Nanobody edits against a bacterial thioesterase domain-containing protein

Target, a thioesterase domain-containing protein from bacteria: MNDTSVPEGFKPIKRLAAFMEMLGPIYVKTVGKSHIVALRIDEKHLNIAGIAHGGMLVTLADSALGINLSYHDEPPRRLVTVNLSTDFLQPAKLGDWIEAHVTVQRMGIHLAFASCNLMCGTKHVLRASGVFAVLQAGSTIPSKERFDG

Starting nanobody (VHH), numbered sequentially along its chain: EVQLLESGGGLVQAGDSLRLSCAASGRTFSIAAMGWFRQAPGKEREFVAAIDLDDGDTYYADSVKGRFTISRDNAKNTVYLQMNSLKPEDTAIYYCAAGERSILTEPKEESDYNYWGQGTQVTVSS

The two are predicted to dock like this:
Amino acid sequence: MNDTSVPEGFKPIKRLAAFMEMLGPIYVKTVGKSHIVALRIDEKHLNIAGIAHGGMLVTLADSALGINLSYHDEPPRRLVTVNLSTDFLQPAKLGDWIEAHVTVQRMGIHLAFASCNLMCGTKHVLRASGVFAVLQAGSTIPSKERFDG
Amino acid sequence: EVQLLESGGGLVQAGDSLRLSCAASGRTFSIAAMGWFRQAPGKEREFVAAIDLDDGDTYYADSVKGRFTISRDNAKNTVYLQMNSLKPEDTAIYYCAAGERSILTEPKEESDYNYWGQGTQVTVSS
């Protein structure tokens, strides 16, 4: 039985790069300056054991960190992941609604720091810590990083 | 404060074209999206088209896809709605809208927009 309901306040993210599109739909709810990034575990997200694939969960965490850091200030900043440390705490299963809750610790000129908890209700599924490089205007790095984490 | 000034509405025949303009003034540096909504008599206001001013992406209601085109000038202070192949069901008051926040979702809801014009009437006779 698949629960297709989307909790109140969540809307699909308008543009997803091809990799993220394969994992989609991906939802966001903005509360103040925070962007809660979420998805519902579907069959395509499962590993061979029938629980959510760890790499997919890491991808969700990385994307949530990137969105919250990018949109921390106006105009949005371009970022690339430098380091991502993760701990898998409890399994997520088919039908689970997974929310990524991000805390921004620092937006520096060159580096940005944030942490993320992936939650299903009150269940802690994954925790992550990320370091991101803040790209400068006129960088030679391609500008295709709209929403891709 | 941002002010929006619409122009270009009028009475036309089915099959005709019209071009609506919306000029933004005031504190326009914070505007991230602009769009058009319309309200037909006795109906709720509905989304028509929008443009993301940061990357130029455009969005359309299904009912107008292929017939209407939203565009902007180089200074990003004016947006246009080119309406081709007009039908009697396109008759409505057309409202320009502008939103301040950078958009993560498709800007198709009224709640995505902070500023509204007074509207311009478009009437398409059969």
């Amino acid at each position: 039985m698949n629960d297709t309901s989307v909790p109140e306040g969540f809307k699909p993210i308008k543009r997803l790069a091809a990799f993220m599109e394969m994992l989609g739909p991906i939802y966001v709810k903005t509360v103040g300056k925070s962007h809660i990034v979420a998805l519902r575990i579907d069959e395509k997200h499962l590993n061979i054991a029938g629980i959510a694939h760890g790499g997919m969960l890491v991808t969700l965490a990385d994307s949530a960190l990137g969105i919250n850091l990018s949109y921390h200030d106006e105009p949005p900043r371009r970022l690339v992941t430098v380091n991502l440390s993760t701990d898998f705490l409890q399994p997520a299963k088919l039908g689970d609604w997974i929310e990524a809750h991000v805390t921004v610790q620092r937006m520096g000129i060159h580096l940005a720091f944030a942490s993320c908890n992936l939650m299903c209700g009150t269940k802690h599924v994954l925790r992550a810590s990320g370091v991101f490089a803040v790209l400068q205007a006129g960088s030679t790095i391609p500008s295709k990083e709209r929403f891709d984490g | 404060e941002v002010q929006l000034l619409e122009s270009g509405g009028g009475l036309v025949q089915a099959g005709d074209s019209l071009r609506l303009s919306c000029a933004a003034s005031g504190r326009t540096f914070s505007i991230a999206a602009m769009g058009w909504f319309r309200q037909a008599p006795g109906k709720e206001r509905e989304f028509v088209a929008a443009i993301d001013l940061d990357d130029g992406d455009t969005y359309y209601a299904d009912s107008v896809k292929g017939r209407f085109t939203i565009s902007r000038d180089n200074a990003k202070n004016t947006v246009y709605l080119q309406m081709n192949s007009l039908k009697p069901e396109d008759t409505a008051i057309y409202y320009c809208a502008a939103g301040e926040r950078s958009i993560l979702t498709e800007p198709k809801e009224e709640s995505d927009y902070n500023y509204w014009g007074q509207g311009t009437q478009v009437t398409v006779s059969s």

All structures and binding outcomes described here are predicted by computation, and none has been measured.

(1) The first design changes binder Asp55 to Glu in CDR2 and Arg101 to Tyr in CDR3. Its parent, the starting nanobody, has no reliable placement on the target, so neither residue has assignable contacts. The design ranks lower. It too is unplaced, and neither edit is kept.

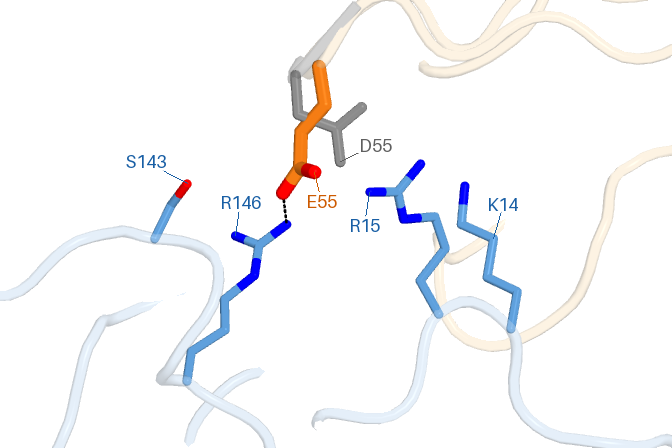
Asp55 to Glu near target Lys14 and Arg15, with the old side chain gray, the new one orange and target residues blue. Throughout, dashed lines are the polar contacts of just the one model drawn; the text follows the consensus of the predictions, so the two can differ.

(2) Binder Asp57 to Ser in CDR2 is paired with Leu104 to Arg in CDR3, both at positions with unknown partners. Binding is predicted to be worse. The pair makes the nanobody more positive, but without a dependable pose the cause stays open.

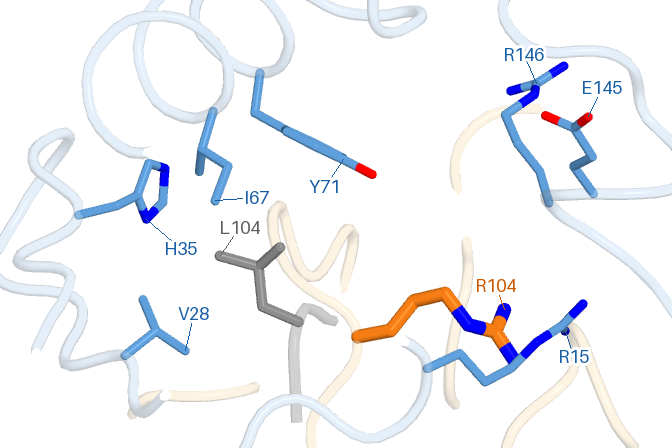
Leu104 to Arg, with target Arg15, Val28, His35, Ile67 and Tyr71.

(3) Binder Thr105 to Met replaces a short, polar CDR3 side chain with a longer, nonpolar one. This design is expected to be a weaker binder, and it offers no trustworthy contacts to explain why.

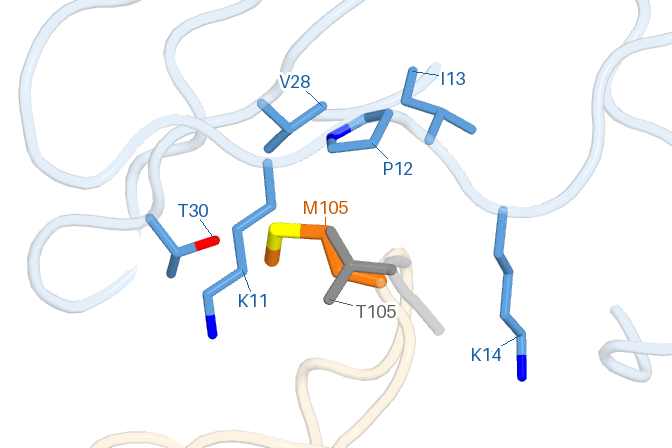
Thr105 to Met beside target Lys11, Pro12, Ile13 and Lys14.

(4) Binder Leu104 to Gln introduces a polar side chain of similar size. The design ranks about level with the parent, which is retained. Its placement remains uncertain.

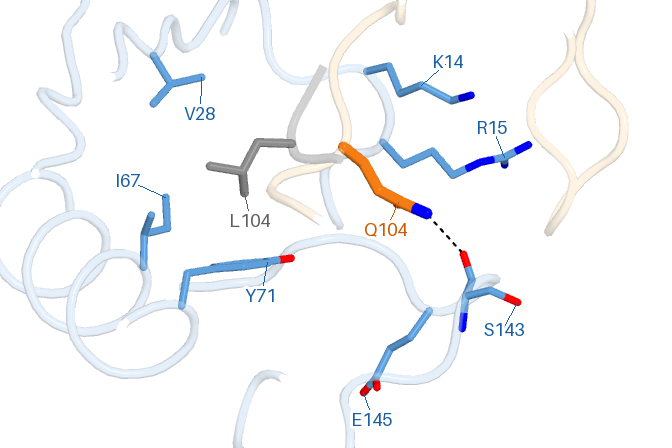
Leu104 to Gln, with target Lys14, Val28, Ile67 and Tyr71.

(5) Binder Leu104 to Tyr and Thr105 to Pro add an aromatic ring and a backbone constraint to CDR3. The combination ranks lower. No convincing pose emerges, and the two effects cannot be separated.

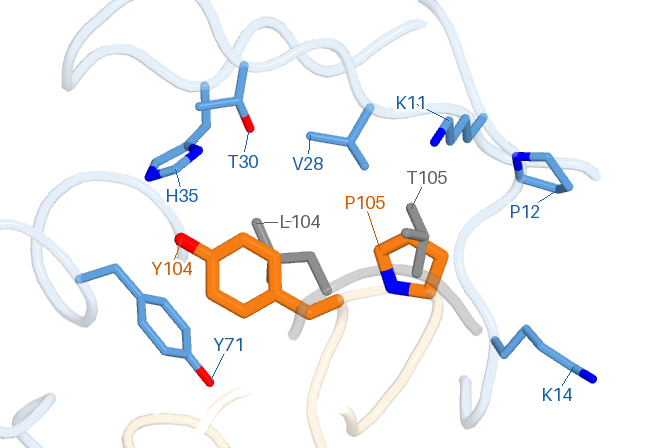
Leu104 to Tyr and Thr105 to Pro near target Lys11, Val28, His35 and Tyr71.

(6) Binder Leu104 to Trp, again made in the starting nanobody, installs the largest aromatic side chain. The design is predicted to bind worse. Added hydrophobic bulk here does not settle the pose.

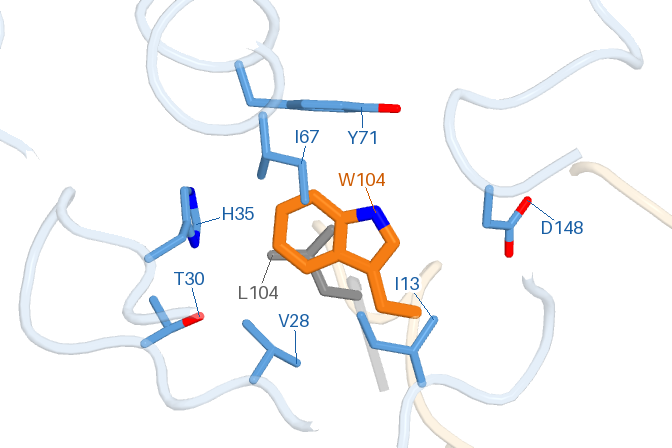
Leu104 to Trp among target Val28, His35, Ile67 and Tyr71.

(7) Binder Asp52 to Glu lengthens an acidic CDR2 side chain, whose contacts are undefined, by one methylene. The design ranks far higher and becomes the parent. The nanobody now has a well-defined pose, in which Glu52 forms salt bridges with target Lys14 and Arg15. Since the charge is unchanged, extra reach probably lets the carboxylate engage both basic loop residues.

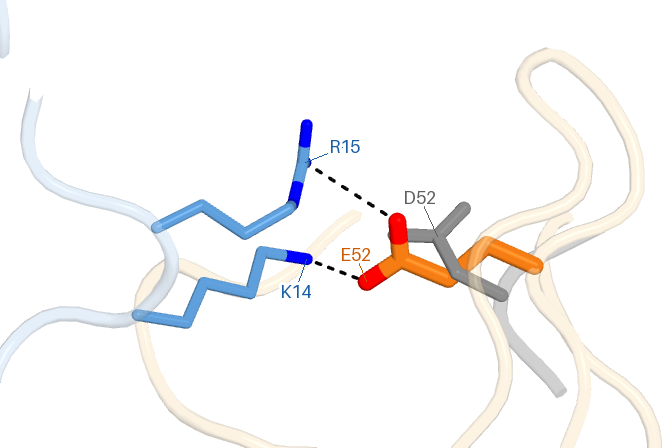
Asp52 to Glu with target Lys14 and Arg15.

(8) Binder Glu52 to Tyr is combined with Tyr59 to Ile in CDR2. In the parent, Glu52 bridges target Lys14 and Arg15, while Tyr59 only grazes them. A much weaker binder is expected. The pose becomes unreliable, plausibly because tyrosine cannot replace the salt bridges, although the edit at position 59 may contribute.

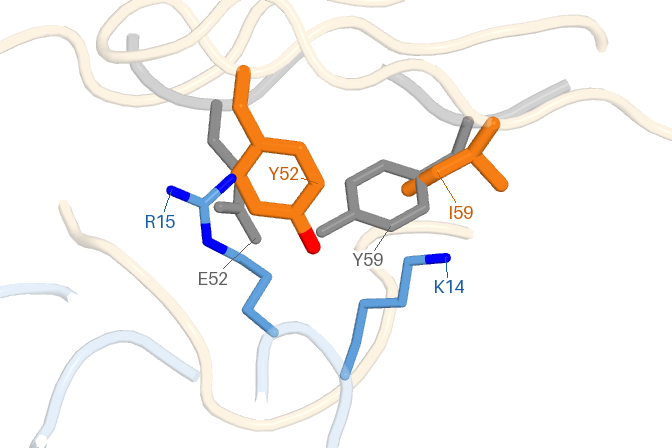
Glu52 to Tyr and Tyr59 to Ile beside target Lys14 and Arg15.

(9) The edits are binder Ser102 to Lys and Leu104 to Phe in CDR3. Ser102 rests against target Tyr71 and Pro76 and hydrogen-bonds to Glu74. Leu104 makes a backbone-to-backbone hydrogen bond with target Lys14 and nestles among Val28, His35, Ile67 and Tyr71. Predicted binding is far worse, and the placement is lost. Either larger side chain might crowd its site.

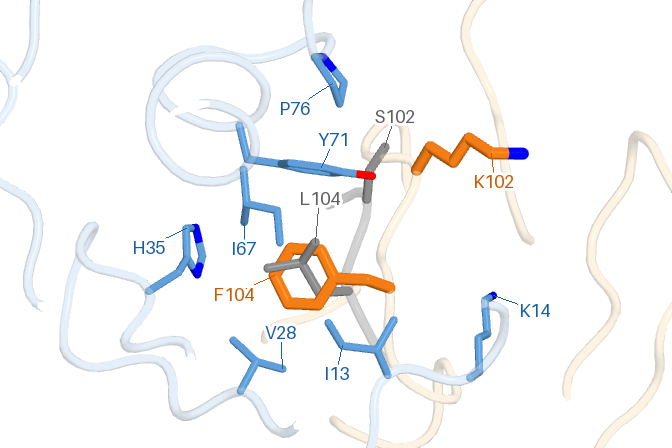
Ser102 to Lys and Leu104 to Phe, with target Val28, His35, Ile67, Tyr71 and Pro76.

(10) Binder Asp57 to Ile accompanies Glu100 to Asp in CDR3. Asp57 lies against target Arg15 and forms a salt bridge with it, whereas Glu100 scarcely reaches target Glu74. This design ranks higher, and both edits pass into the new parent. Ile57 keeps the packing without the salt bridge, and Asp100 remains marginal. Isoleucine may suit the aliphatic stem of Arg15, or the shorter acid may ease repulsion from Glu74, but neither edit is tested alone.

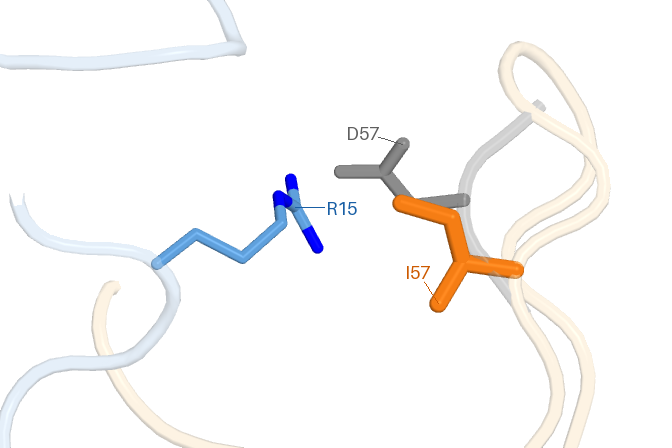
Asp57 to Ile next to target Arg15.

(11) Binder Glu109 to Met alters a CDR3 residue that leans on target Lys11. The design is predicted to bind far worse. Met109 only brushes Lys11, and binder Asp55 also loses its packing against target Lys144. An acid beside this lysine probably helps orient the whole nanobody.

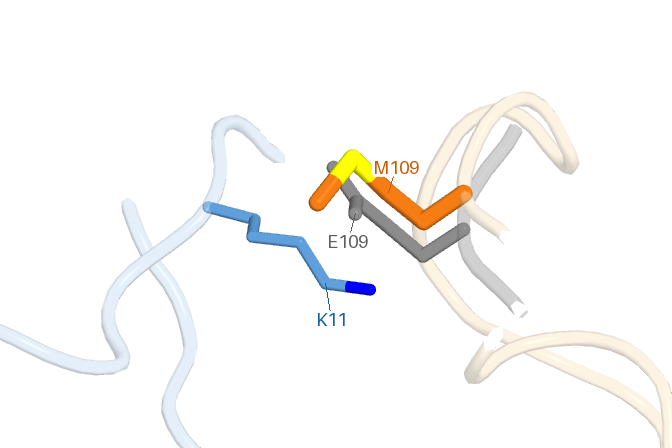
Glu109 to Met next to target Lys11.

(12) Binder Thr105 to Arg changes another residue that sits against target Lys11. The design ranks far lower and cannot be placed with confidence. A long cationic side chain is likely a poor match for the lysine in size, charge or both.

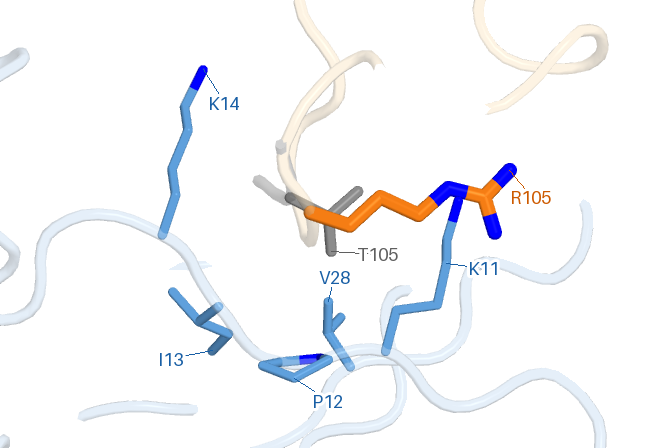
Thr105 to Arg, overlaid on the parent's pose, with target Lys11, Pro12, Ile13 and Lys14.

(13) Binder Tyr59 to Trp is made with Glu106 to Gly in CDR3. In the current parent, Tyr59 hydrogen-bonds to target Arg15, and Glu106 makes glancing contact with target Lys14. The result is expected to be a far weaker binder, and its pose is uncertain. Loss of the hydroxyl, loss of negative charge or a looser loop could each be responsible.

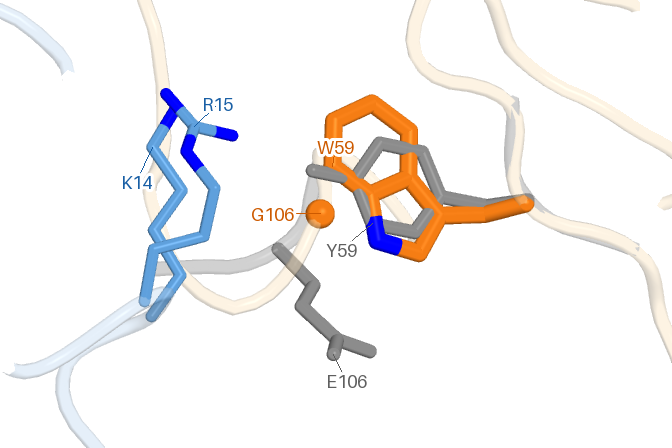
Tyr59 to Trp and Glu106 to Gly, overlaid on the parent's pose, with target Lys14 and Arg15.

(14) Binder Ser102 to His is paired with Ile103 to Leu. Ser102 contacts target Tyr71 and Pro76 and hydrogen-bonds to Glu74, while Ile103 has a backbone hydrogen bond to target Lys14. The design is predicted to bind better and becomes the parent. His102 keeps the hydrogen bonding and now packs against Glu74 and Pro76, leaving Tyr71, and Leu103 preserves the backbone bond. The imidazole may fit this target loop more fully, though the gain cannot be assigned to one edit.

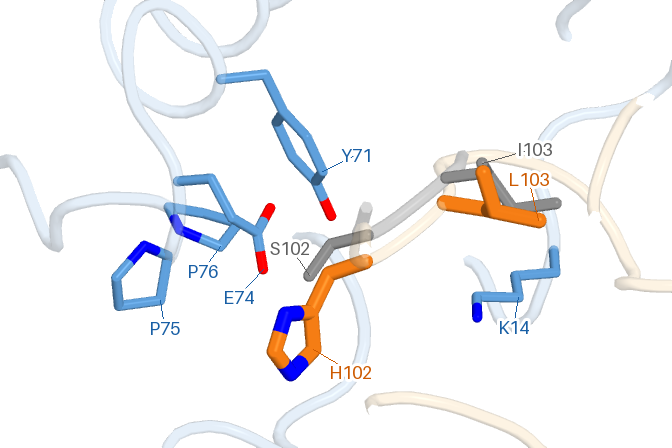
Ser102 to His and Ile103 to Leu, with target Lys14, Tyr71, Glu74 and Pro76.

(15) Binder Leu104 to Phe is now made alone. The leucine sits among target Val28, His35, Ile67 and Tyr71, with its backbone bonded to that of Lys14. The design ranks far lower, with no dependable pose. This patch, formed by strand and helix residues, seems unable to accommodate a rigid aromatic ring.

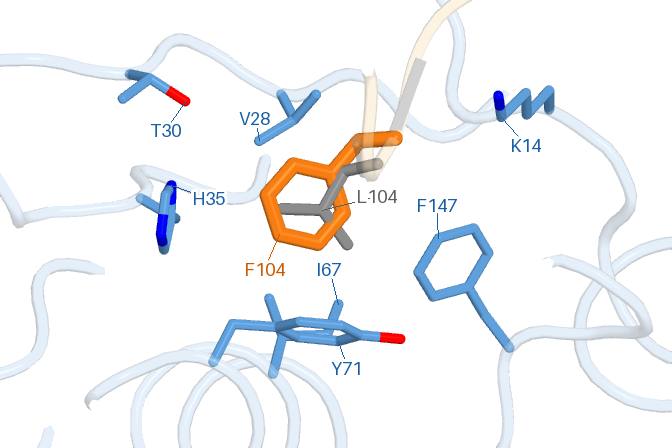
Leu104 to Phe among target Val28, His35, Ile67 and Tyr71.

(16) Binder Leu104 to Asp puts a short acid in place of the leucine on that same patch. Binding is predicted to be far worse, and the placement again becomes uncertain. Aspartate probably gives up hydrophobic packing and brings a charge into largely nonpolar surroundings.

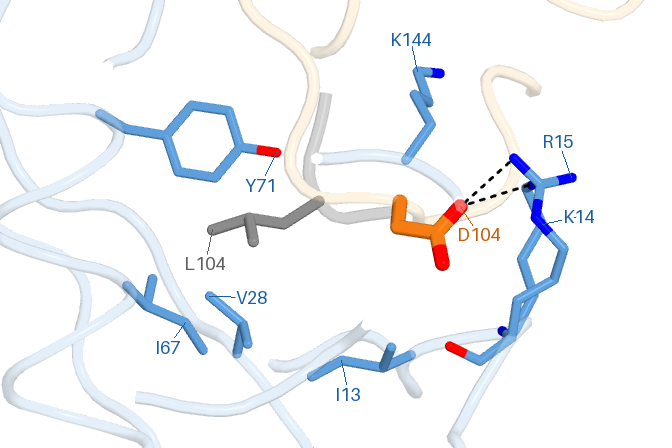
Leu104 to Asp, with target Lys14, Val28, Ile67 and Tyr71.

(17) Binder Asp55 to Arg is combined with Leu103 to Asn. Asp55 forms a salt bridge with target Arg15 and touches Lys144, while Leu103 has the backbone hydrogen bond to target Lys14. The design ranks lower, so the parent stands. Asn103 keeps that bond, but Arg55 places a positive charge close to Arg15. Repulsion is the likely cause, although a cost from Asn103 is not excluded.

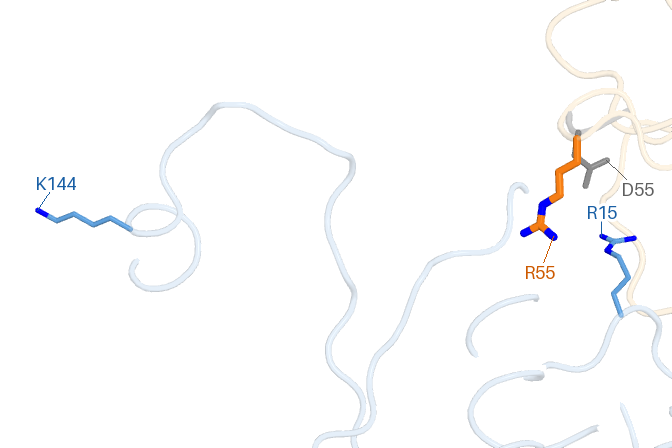
Asp55 to Arg with target Arg15 and Lys144.

Design 14 is the best overall and ranks far higher than the starting nanobody, with a confidently modelled interface. It carries Asp52 to Glu, Asp57 to Ile, Glu100 to Asp, Ser102 to His and Ile103 to Leu.

Final sequence: EVQLLESGGGLVQAGDSLRLSCAASGRTFSIAAMGWFRQAPGKEREFVAAIELDDGITYYADSVKGRFTISRDNAKNTVYLQMNSLKPEDTAIYYCAAGDRHLLTEPKEESDYNYWGQGTQVTVSS

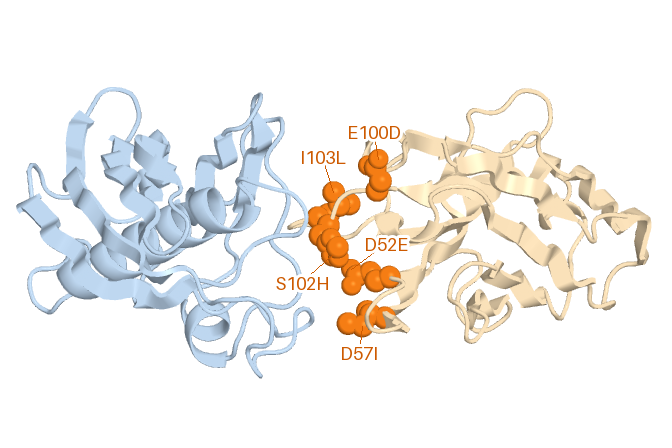
The whole final complex, with the target pale blue, the binder pale orange and side chains that differ from the start as orange spheres.

Against this target, the predictions favor acids facing the basic loop residues: binder Glu52 for target Lys14 and Arg15, binder Asp55 for Arg15, and binder Glu109, which forms a salt bridge with target Lys11 in the final model. Length matters at position 52, where glutamate is much preferred to aspartate. Binder position 57 can meet Arg15 with a nonpolar side chain.

In CDR3, they favor leucine at 104 against target Val28, His35, Ile67 and Tyr71, with backbone hydrogen bonds from binder 103 and 104 to target Lys14. They also favor a compact threonine at 105 and, alongside Leu103, a hydrogen-bonding histidine at 102 facing target Glu74. They disfavor positive charges near target Lys11 or Arg15, removal of the acids at binder 52, 55 or 109, and aromatic or charged side chains at binder 104.